Reading a nanobody's interface with a peptidoglycan hydrolase-like protein

The starting design is a 115-residue nanobody that sits against a mostly helical surface of its target, a Bacillaceae peptidoglycan hydrolase-like protein with a peptidoglycan-binding domain. Every structure and binding effect here is computed, not measured.

The target sequence: MILRHGDRGKNVEQLQEDLLTLGENLPNYGADGHFGDETEAAVRSFQSRHNLHVDGVVGPETFGQIERLLAADEELYRVQVGAFSTRENAETIEEQLKNDGYDTYIVKG

The starting nanobody, numbered sequentially rather than by an antibody scheme: QVQLVESGGALVQPGGSLRLSCAASGFTVSDRWMRWYRQAPGKEREWVAGMSADGDYKSYEDSVKGRFTISRDDARNTVYLQMNSLKPEDTAVYYCNVFVDRRYWGQGTQVTVSS

Here is the predicted structure of the unmutated complex.
């Protein structure tokens, strides 16, 4: 299977969740099931960070690295610290928490 | 609530076969990417096999290709790992895994391959 720009569906949504788990950013649309420019940029970033072929396309090589890295992922208890109508307000809180030493991310929902 | 329960682990001789089950509740297995991992004593947990949400894509770690098969029964909401031609290096606790609102792991099932 190959996932690339223009693809849609549950497999794209799951890819996006995996990328978020592994530290990539999907700041505008999150895991929305649409492989657009934001998702392609996250894939290219992931590929570059892990010394893969950087083409923005998720094939067996990229899937394999995702699968291996998820093996170290631990079950986490999450604390949602707020819900905001603007991204800027969420980013303000995120920056404060990061400055206090917390690992954070923003989800659009 | 999401729960994963693995079963089917046993002691088998080299060359033997086992089928592991991962009974899922709180979500529908055909909506999610389902995965198997394993952890041998003193080693890091490693990926074994995965299956895409609609089941059209299945992938395997190189050392198990041709011996292990991931599958599912949507009516039972259960994922399987058929393990053939078992080797001592397959000895591990096997876990299934899913992401729903967060990543979930089962408690694991012990597979021991020894003569």
């Amino acid at each position: 299977m190959i996932l690339r720009h223009g693809d849609r569906g549950k497999n794209v949504e799951q890819l996006q969740e995996d990328l978020l788990t592994l530290g990539e950013n999907l700041p505008n649309y999150g895991a929305d099931g649409h492989f657009g420019d934001e998702t392609e940029a996250a894939v290219r970033s992931f590929q570059s960070r892990h010394n893969l072929h950087v083409d923005g396309v998720v094939g067996p090589e990229t899937f394999g690295q995702i699968e291996r890295l998820l093996a170290a992922d631990e079950e986490l208890y999450r604390v949602q610290v707020g819900a905001f109508s603007t991204r800027e307000n969420a980013e303000t809180i995120e920056e404060q928490l990061k400055n206090d030493g917390y690992d954070t991310y923003i989800v659009k929902g | 609530q999401v729960q994963l329960v693995e079963s089917g682990g046993a002691l088998v001789q080299p060359g033997g076969s086992l089928r592991l089950s991962c009974a899922a509740s709180g979500f529908t297995v055909s909506d999610r990417w389902m995965r198997w991992y394993r952890q041998a004593p003193g080693k890091e947990r490693e990926w074994v096999a995965g299956m895409s949400a609609d089941g059209d894509y299945k992938s395997y770690e190189d050392s198990v290709k041709g011996r292990f098969t991931i599958s599912r029964d949507d009516a039972r909401n259960t994922v399987y790992l058929q393990m053939n031609s078992l080797k001592p290096e397959d000895t591990a606790v096997y876990y299934c895994n899913v992401f729903v609102d967060r990543r979930y792991w089962g408690q694991g099932t012990q597979v021991t391959v020894s003569s």

All three binding loops take part. In CDR1, Trp33 lies against the target's Met1, Asn11, Gln14 and Phe63, while Arg35 forms salt bridges with its Asp18 and Glu67. CDR2 meets the target's N-terminal region, and CDR3 faces an acidic area that includes target Glu17, Asp73 and Glu75. The nanobody's framework adds contacts through Tyr37, Arg45 and Trp47. Each mutant is built on the best design so far, the parent sequence, and compared with it.

Phe99 in the nanobody's CDR3 rests against target Glu17. In the computational model, does Phe99 to Thr tighten or loosen the complex? It tightens it, and the edit is kept. Thr99 touches target Glu17 and Thr21, hydrogen-bonds to Asp18 and bonds through its backbone to Gln14. A small side chain with a hydroxyl probably suits this acidic spot better than a bulky ring.

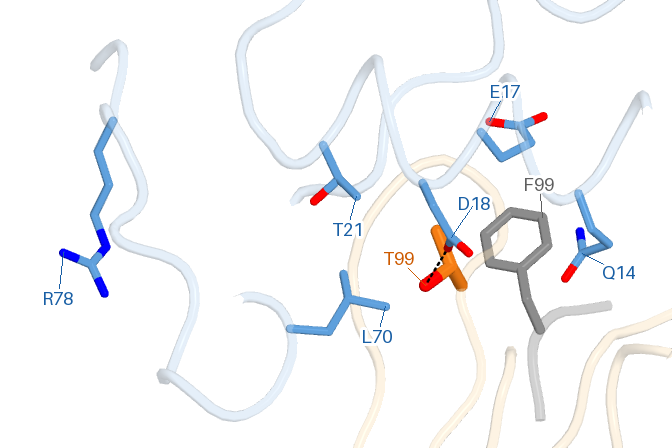
Phe99 to Thr, with the old side chain gray, the new one orange, and target residues including Gln14, Glu17, Asp18 and Thr21 blue. Here and below, any dashes link polar atoms that lie close in one sampled model; some don't hold up in repeat predictions, and the text doesn't count them.

The next mutant combines Arg35 to Tyr, Asp54 to Ile, Val100 to Asn and Asp101 to Asn. Arg35 pairs with target Asp18 and Glu67, Asp54 hydrogen-bonds to target Asn11, and the other two graze target Glu17. Do these edits weaken predicted binding? Yes, severely. The model finds no reliable placement for the nanobody. Losing the salt bridges is a plausible cause, but the four edits cannot be separated here.

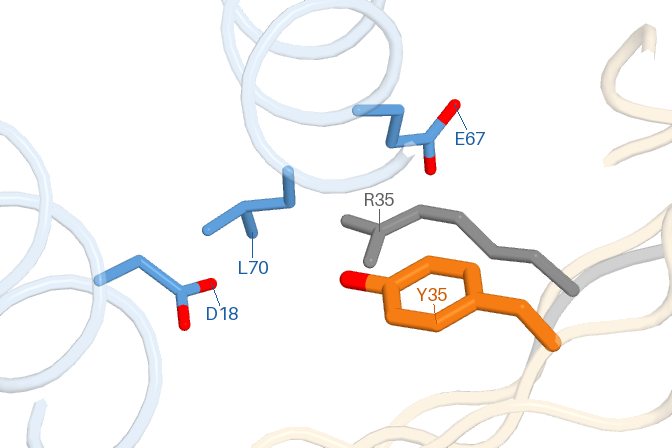
Arg35 to Tyr beside target Asp18, Glu67 and Leu70.

Arg103 in CDR3 hydrogen-bonds to the target's Thr21, Leu69, Ala72 and Glu74 and leans on its Leu70. Should I expect Arg103 to Asn to leave binding intact, or change it? The prediction leaves it about intact, and the parent sequence stays. Asn103 bonds only to the backbone of target Leu70, which suggests that arginine's wider network is dispensable.

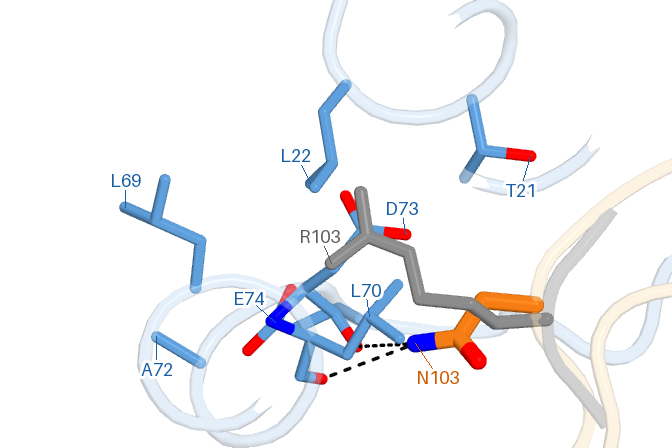
Arg103 to Asn among target Thr21, Leu69, Leu70, Ala72 and Glu74.

Tyr57 in CDR2 lies against target Met1. Does Tyr57 to Arg tighten or loosen the modelled complex? It loosens it. Arg57 still touches Met1, but the nanobody's Asp54 loses its bond to target Asn11, and its Arg103 lets go of target Glu74. An aromatic ring may be the better partner for a nonpolar methionine.

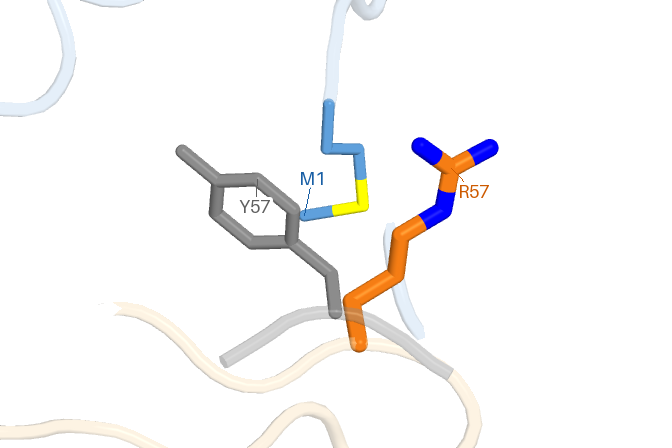
Tyr57 to Arg next to target Met1.

Does Arg35 to Asp, at the residue that bridges target Asp18 and Glu67, weaken predicted binding? Yes, greatly. No dependable arrangement of the complex emerges. The edit puts a negative charge where a positive one sat between two acids, so attraction probably turns into repulsion.

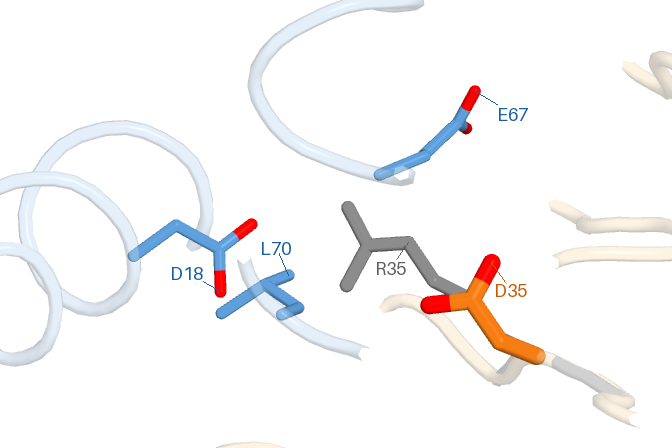
Arg35 to Asp, overlaid on the parent's pose, with target Asp18, Glu67 and Leu70.

Asp101 in CDR3 only brushes target Glu17. Should I expect Asp101 to Ile to change binding? Yes, the prediction is much worse, and the nanobody has no convincing docked position. So slight a contact does not explain this. Perhaps a branched, hydrophobic residue disturbs the shape of the loop.

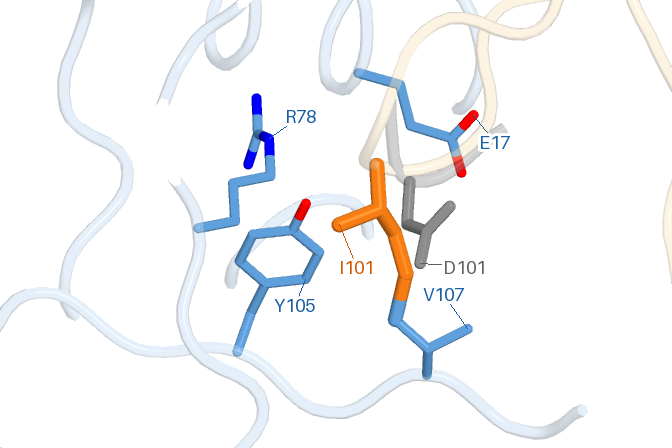
Asp101 to Ile near target Glu17, Arg78, Tyr105 and Val107.

Its neighbor Arg102 lightly touches target Glu74. In the model, does Arg102 to Leu tighten or loosen the complex? It loosens it considerably. Leu102 finds no lasting partner, and the nanobody's Arg103 loses its hold on target Glu74. A charged, water-friendly residue may help keep this part of CDR3 in position.

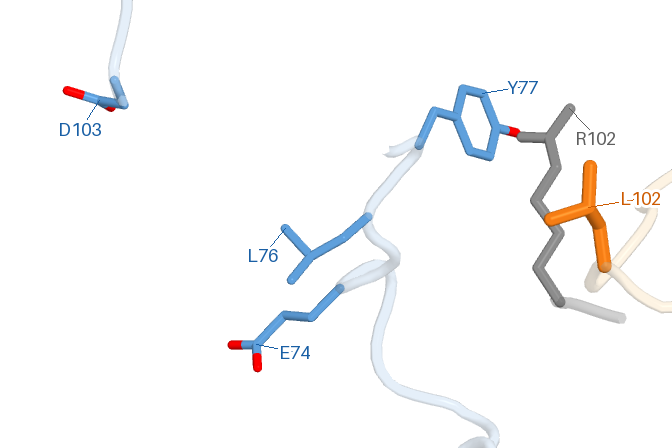
Arg102 to Leu near target Glu74, Leu76 and Tyr77.

Val100, also in CDR3, just reaches target Glu17. Does Val100 to His weaken predicted binding? No, it strengthens it, and His100 joins the parent sequence. The histidine touches Glu17 just as lightly, and the nanobody's Thr99 loses its bond to target Asp18, so the contacts do not account for the gain.

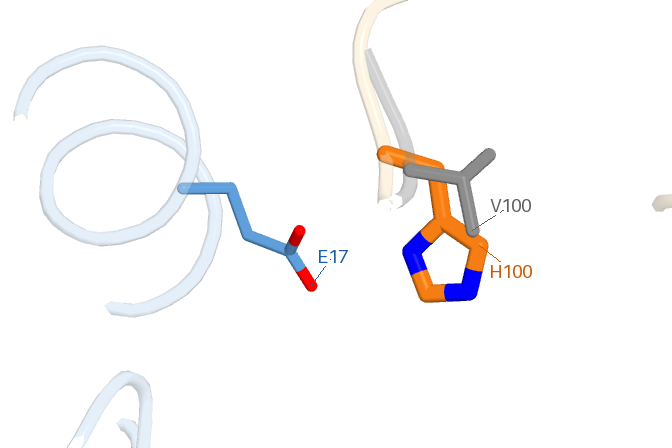
Val100 to His beside target Glu17.

Now come Arg32 to Lys, Ser52 to Lys, Asp54 to Gln and Arg103 to Asn together. Arg32 skims the target helix around Gln14, Ser52 skims target Met1 and Asn11, Asp54 bonds to that Asn11, and Arg103 reaches from target Thr21 to Glu74. Should I expect binding to stay intact, or change? It is predicted to change for the better, and all four edits carry forward. Lys32 now rests on target Gln14, Lys52 on target Met1 and Phe63, and Gln54 on target Lys10, while Asn103 bonds to target Leu70 and Asp73. The nanobody's Trp33 also trades target Met1 for Leu3 and Leu15. Fuller packing is a likely reason, though this mutant alone cannot assign the credit.

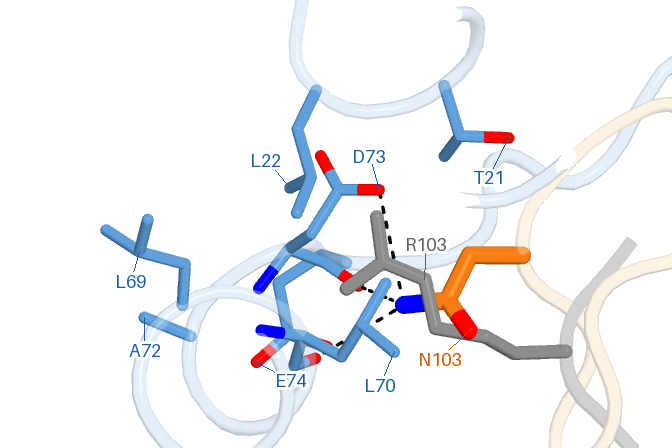
Arg103 to Asn with target Thr21, Leu70, Asp73 and Glu74.

The nanobody's Asp101 still sits at the edge of target Glu17. Does Asp101 to Arg tighten or loosen the modelled complex? Neither; it is essentially unchanged, and the edit is not kept. Arg101 bonds through its backbone to target Glu17 and Arg78. Since this position accepts either charge but did not accept isoleucine, polarity may matter more than sign.

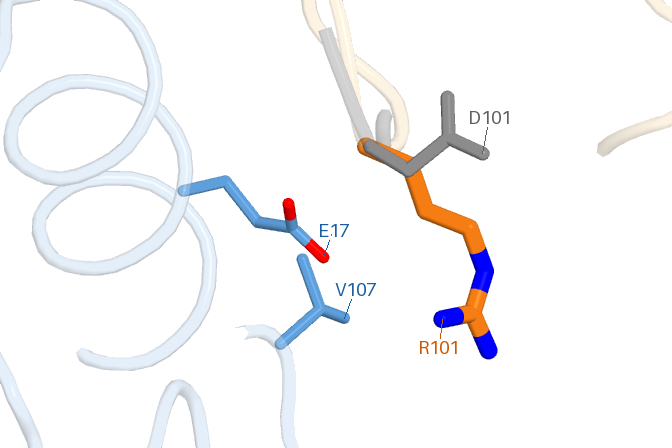
Asp101 to Arg near target Glu17 and Val107.

Another mutant joins Asp31 to Glu, Tyr57 to Thr, Thr99 to His and Asp101 to Ala. Asp31 touches target Lys10, Tyr57 touches target Met1, Thr99 bonds to target Gln14 and Asp18 in this parent, and Asp101 grazes target Glu17. Does the set weaken predicted binding? Yes, by a wide margin. Glu31, Thr57 and Ala101 keep much the same partners, while His99 exchanges threonine's bonds for one to target Thr21. A ring may crowd that site, but any of the edits could contribute.

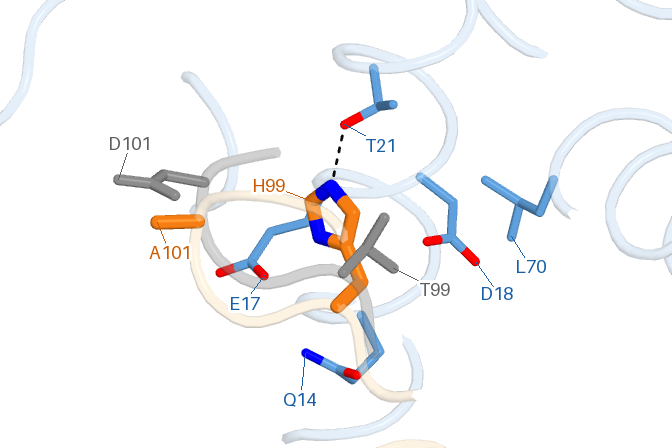
Thr99 to His and Asp101 to Ala, with target Gln14, Glu17, Asp18 and Thr21.

In the current parent sequence, Arg102 lies close to another positive charge, target Arg78. Should I expect Arg102 to Leu to leave binding intact in this setting? No, the predicted change is far for the worse. Leu102 again makes no stable contact, and the nanobody's Arg45 and Asn103 lose bonds to the target backbone. Any relief from repulsion seems outweighed by an indirect role for arginine in positioning the loop.

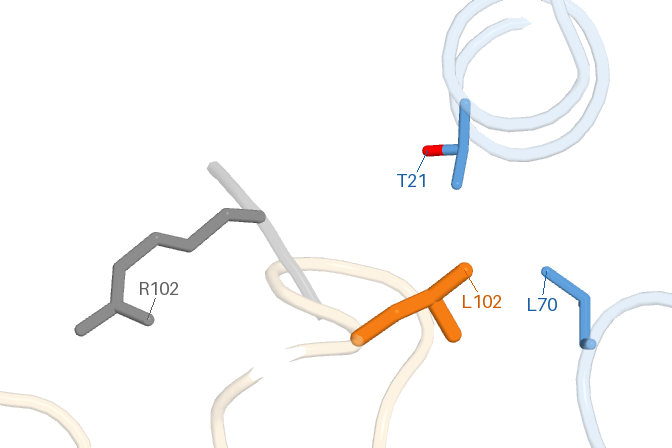
Arg102 to Leu, with the parent overlaid on the mutant's pose, near target Thr21 and Leu70.

Lys52 in CDR2 lies across target Met1 and Phe63. Does returning Lys52 to Ser tighten or loosen the computed complex? It loosens it sharply. Serine hardly reaches the target, and the nanobody's Trp33 loses contact with target Leu3, Leu15 and Asp18. This isolates one of the four edits adopted together. Lysine's long hydrocarbon stem probably covers the nonpolar patch and helps seat the tryptophan.

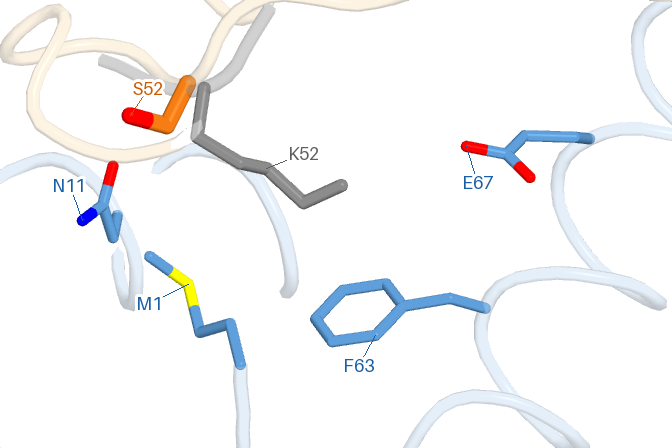
Lys52 to Ser beside target Met1, Asn11, Phe63 and Glu67.

The nanobody's Asn103 hydrogen-bonds to target Leu70 and Asp73. Does Asn103 to Gln weaken binding? No, predicted binding looks unaffected, and asparagine stays. Gln103 keeps the bond to Leu70 and adds packing there, which may offset the lost bonds to Asp73.

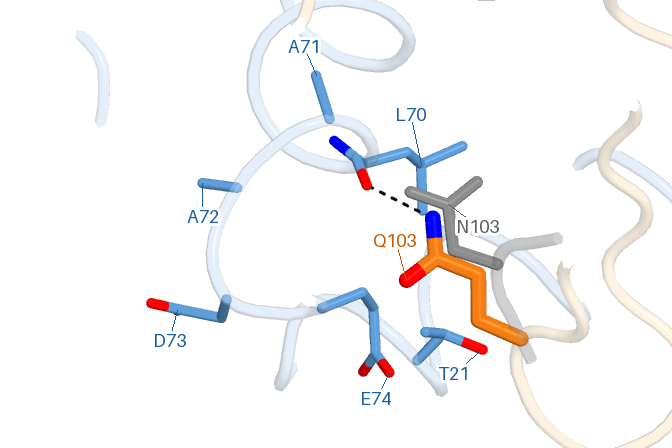
Asn103 to Gln with target Thr21, Leu70 and Asp73.

Tyr104, at the end of CDR3, makes glancing contact with target Glu75. Should I expect Tyr104 to Lys to leave binding intact, or change it? The model says change it, for the worse. Lys104 has no consistent partner, while the nanobody's Tyr37 loses target Glu67 and its Asn103 loses a bond to target Asp73. The cost appears indirect, and the local contacts do not explain it.

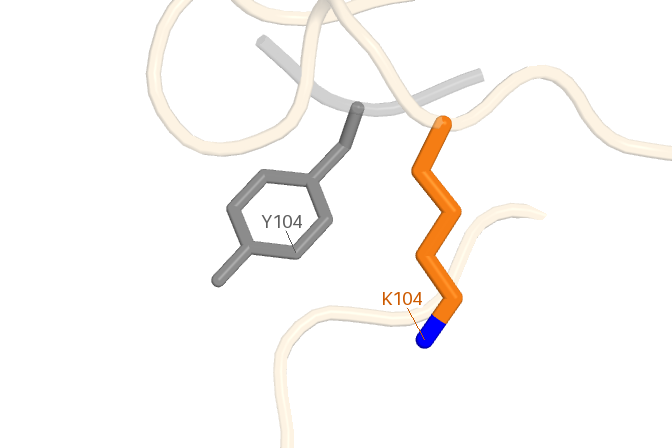
Tyr104 to Lys, with the parent overlaid on the mutant's pose and no target residue close enough to draw.

Next are Lys32 to Arg, Lys58 to Thr, Thr99 to Phe and Asn103 to Arg. Lys32 touches target Gln14, Lys58 has no regular contact, Thr99 bonds to target Gln14 and Asp18, and Asn103 bonds to target Leu70 and Asp73. Do they tighten or loosen the modelled complex? They loosen it. Arg103 gains salt bridges to target Asp18 and Asp73, but Phe99 lacks threonine's bond to Asp18, and Arg32 approaches the like charge of target Lys10. Those last two changes are plausible costs, though neither is isolated here.

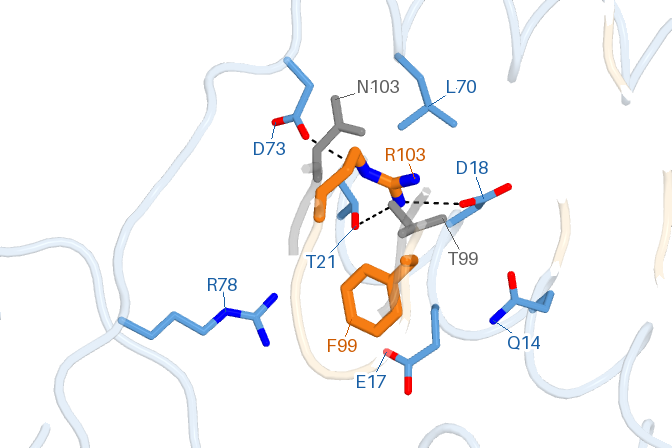
Asn103 to Arg and Thr99 to Phe, with target Glu17, Asp18, Thr21, Leu70 and Asp73.

Does Tyr104 to Thr, which replaces the ring that brushes target Glu75, weaken predicted binding? No, it looks about the same, and the parent sequence is retained. Thr104 touches Glu75 just as faintly, so the ring itself probably contributes little.

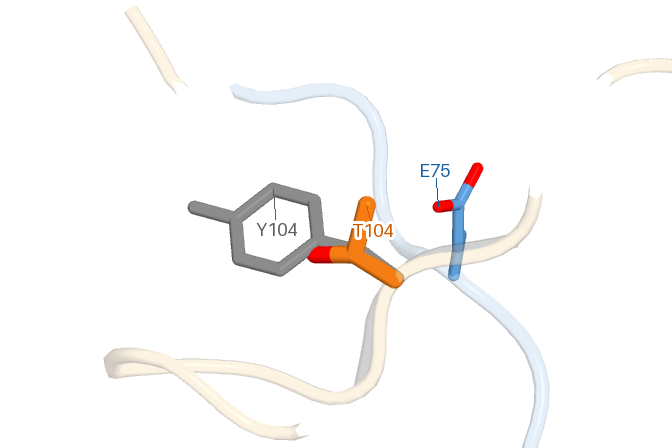
Tyr104 to Thr beside target Glu75.

The nanobody's His100 has only a marginal contact with target Glu17. Should I expect His100 to Asn to change binding? No, it is predicted to leave it intact, and histidine remains. Asn100 makes the same light contact. Both residues are polar, which may suit this position better than valine does.

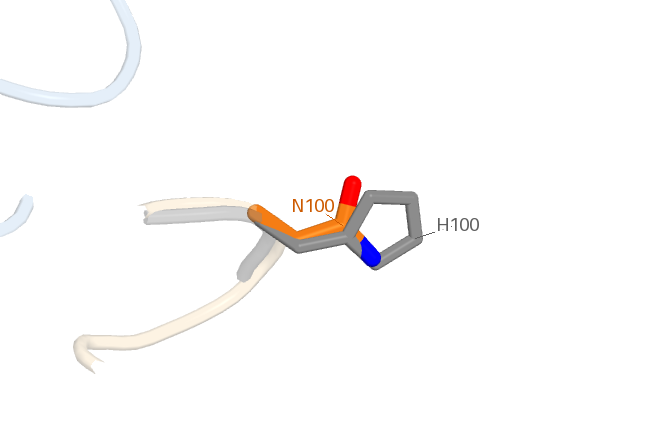
His100 to Asn, with no target residue close enough to draw.

Tyr104 to Glu puts an acid where tyrosine grazes target Glu75. Does it tighten or loosen the complex? Neither; the modelled complex is about as stable, and tyrosine stays. Glu104 has no persistent contact. The nanobody's Arg45 gains a salt bridge to target Asp73 as its Asn103 loses bonds there, perhaps an even trade.

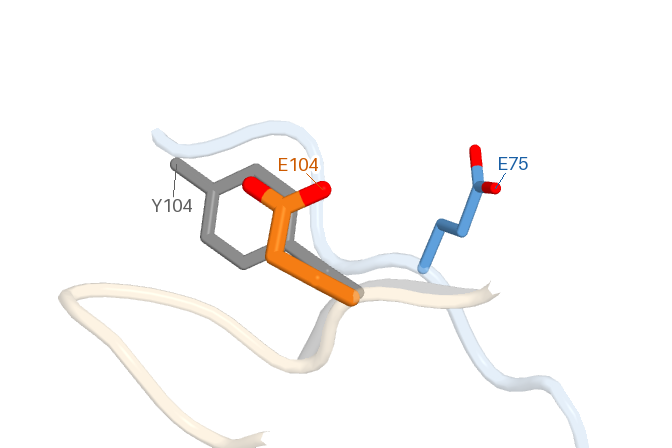
Tyr104 to Glu beside target Glu75.

The best design overall carries Arg32 to Lys, Ser52 to Lys, Asp54 to Gln, Phe99 to Thr, Val100 to His and Arg103 to Asn. It is predicted to bind far better than the starting design, with a confidently modelled interface.

Its sequence: QVQLVESGGALVQPGGSLRLSCAASGFTVSDKWMRWYRQAPGKEREWVAGMKAQGDYKSYEDSVKGRFTISRDDARNTVYLQMNSLKPEDTAVYYCNVTHDRNYWGQGTQVTVSS

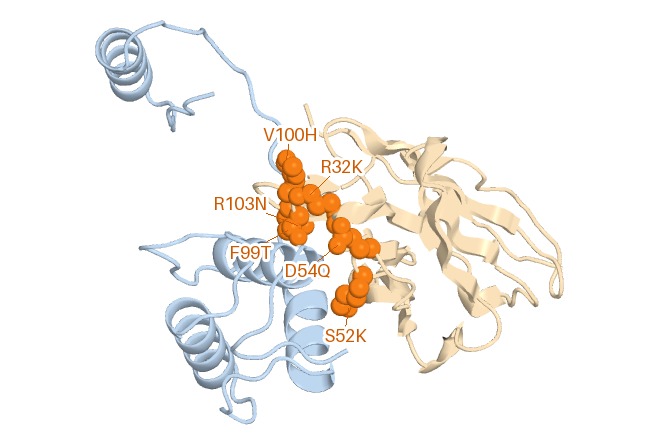
The whole final complex, with the target pale blue, the nanobody pale orange and the side chains that differ from the start as orange spheres.

The predictions favor a binder that serves both the target's acids and its nonpolar patch. For the acids, that means a positive Arg35 between target Asp18 and Glu67, and a small hydrogen-bond donor such as threonine at position 99. For the patch around target Met1, Leu3 and Phe63, it means Trp33, supported by a long Lys52 and an aromatic Tyr57. Framework residues Tyr37, Arg45, Trp47 and Trp105 line the target from Glu67 to Glu75, although they, like Trp33, are never edited.

In the binder's CDR3, the predictions favor polar residues at 100 and 101 and arginine at 102, and they accept arginine, asparagine or glutamine at 103 and tyrosine, threonine or glutamate at 104. They argue against an acid at 35, a short serine at 52, arginine at 57, a bulky ring at 99 and lysine at 104. They also strongly disfavor large hydrophobic side chains at 101 and 102, even though those positions make little contact with the target.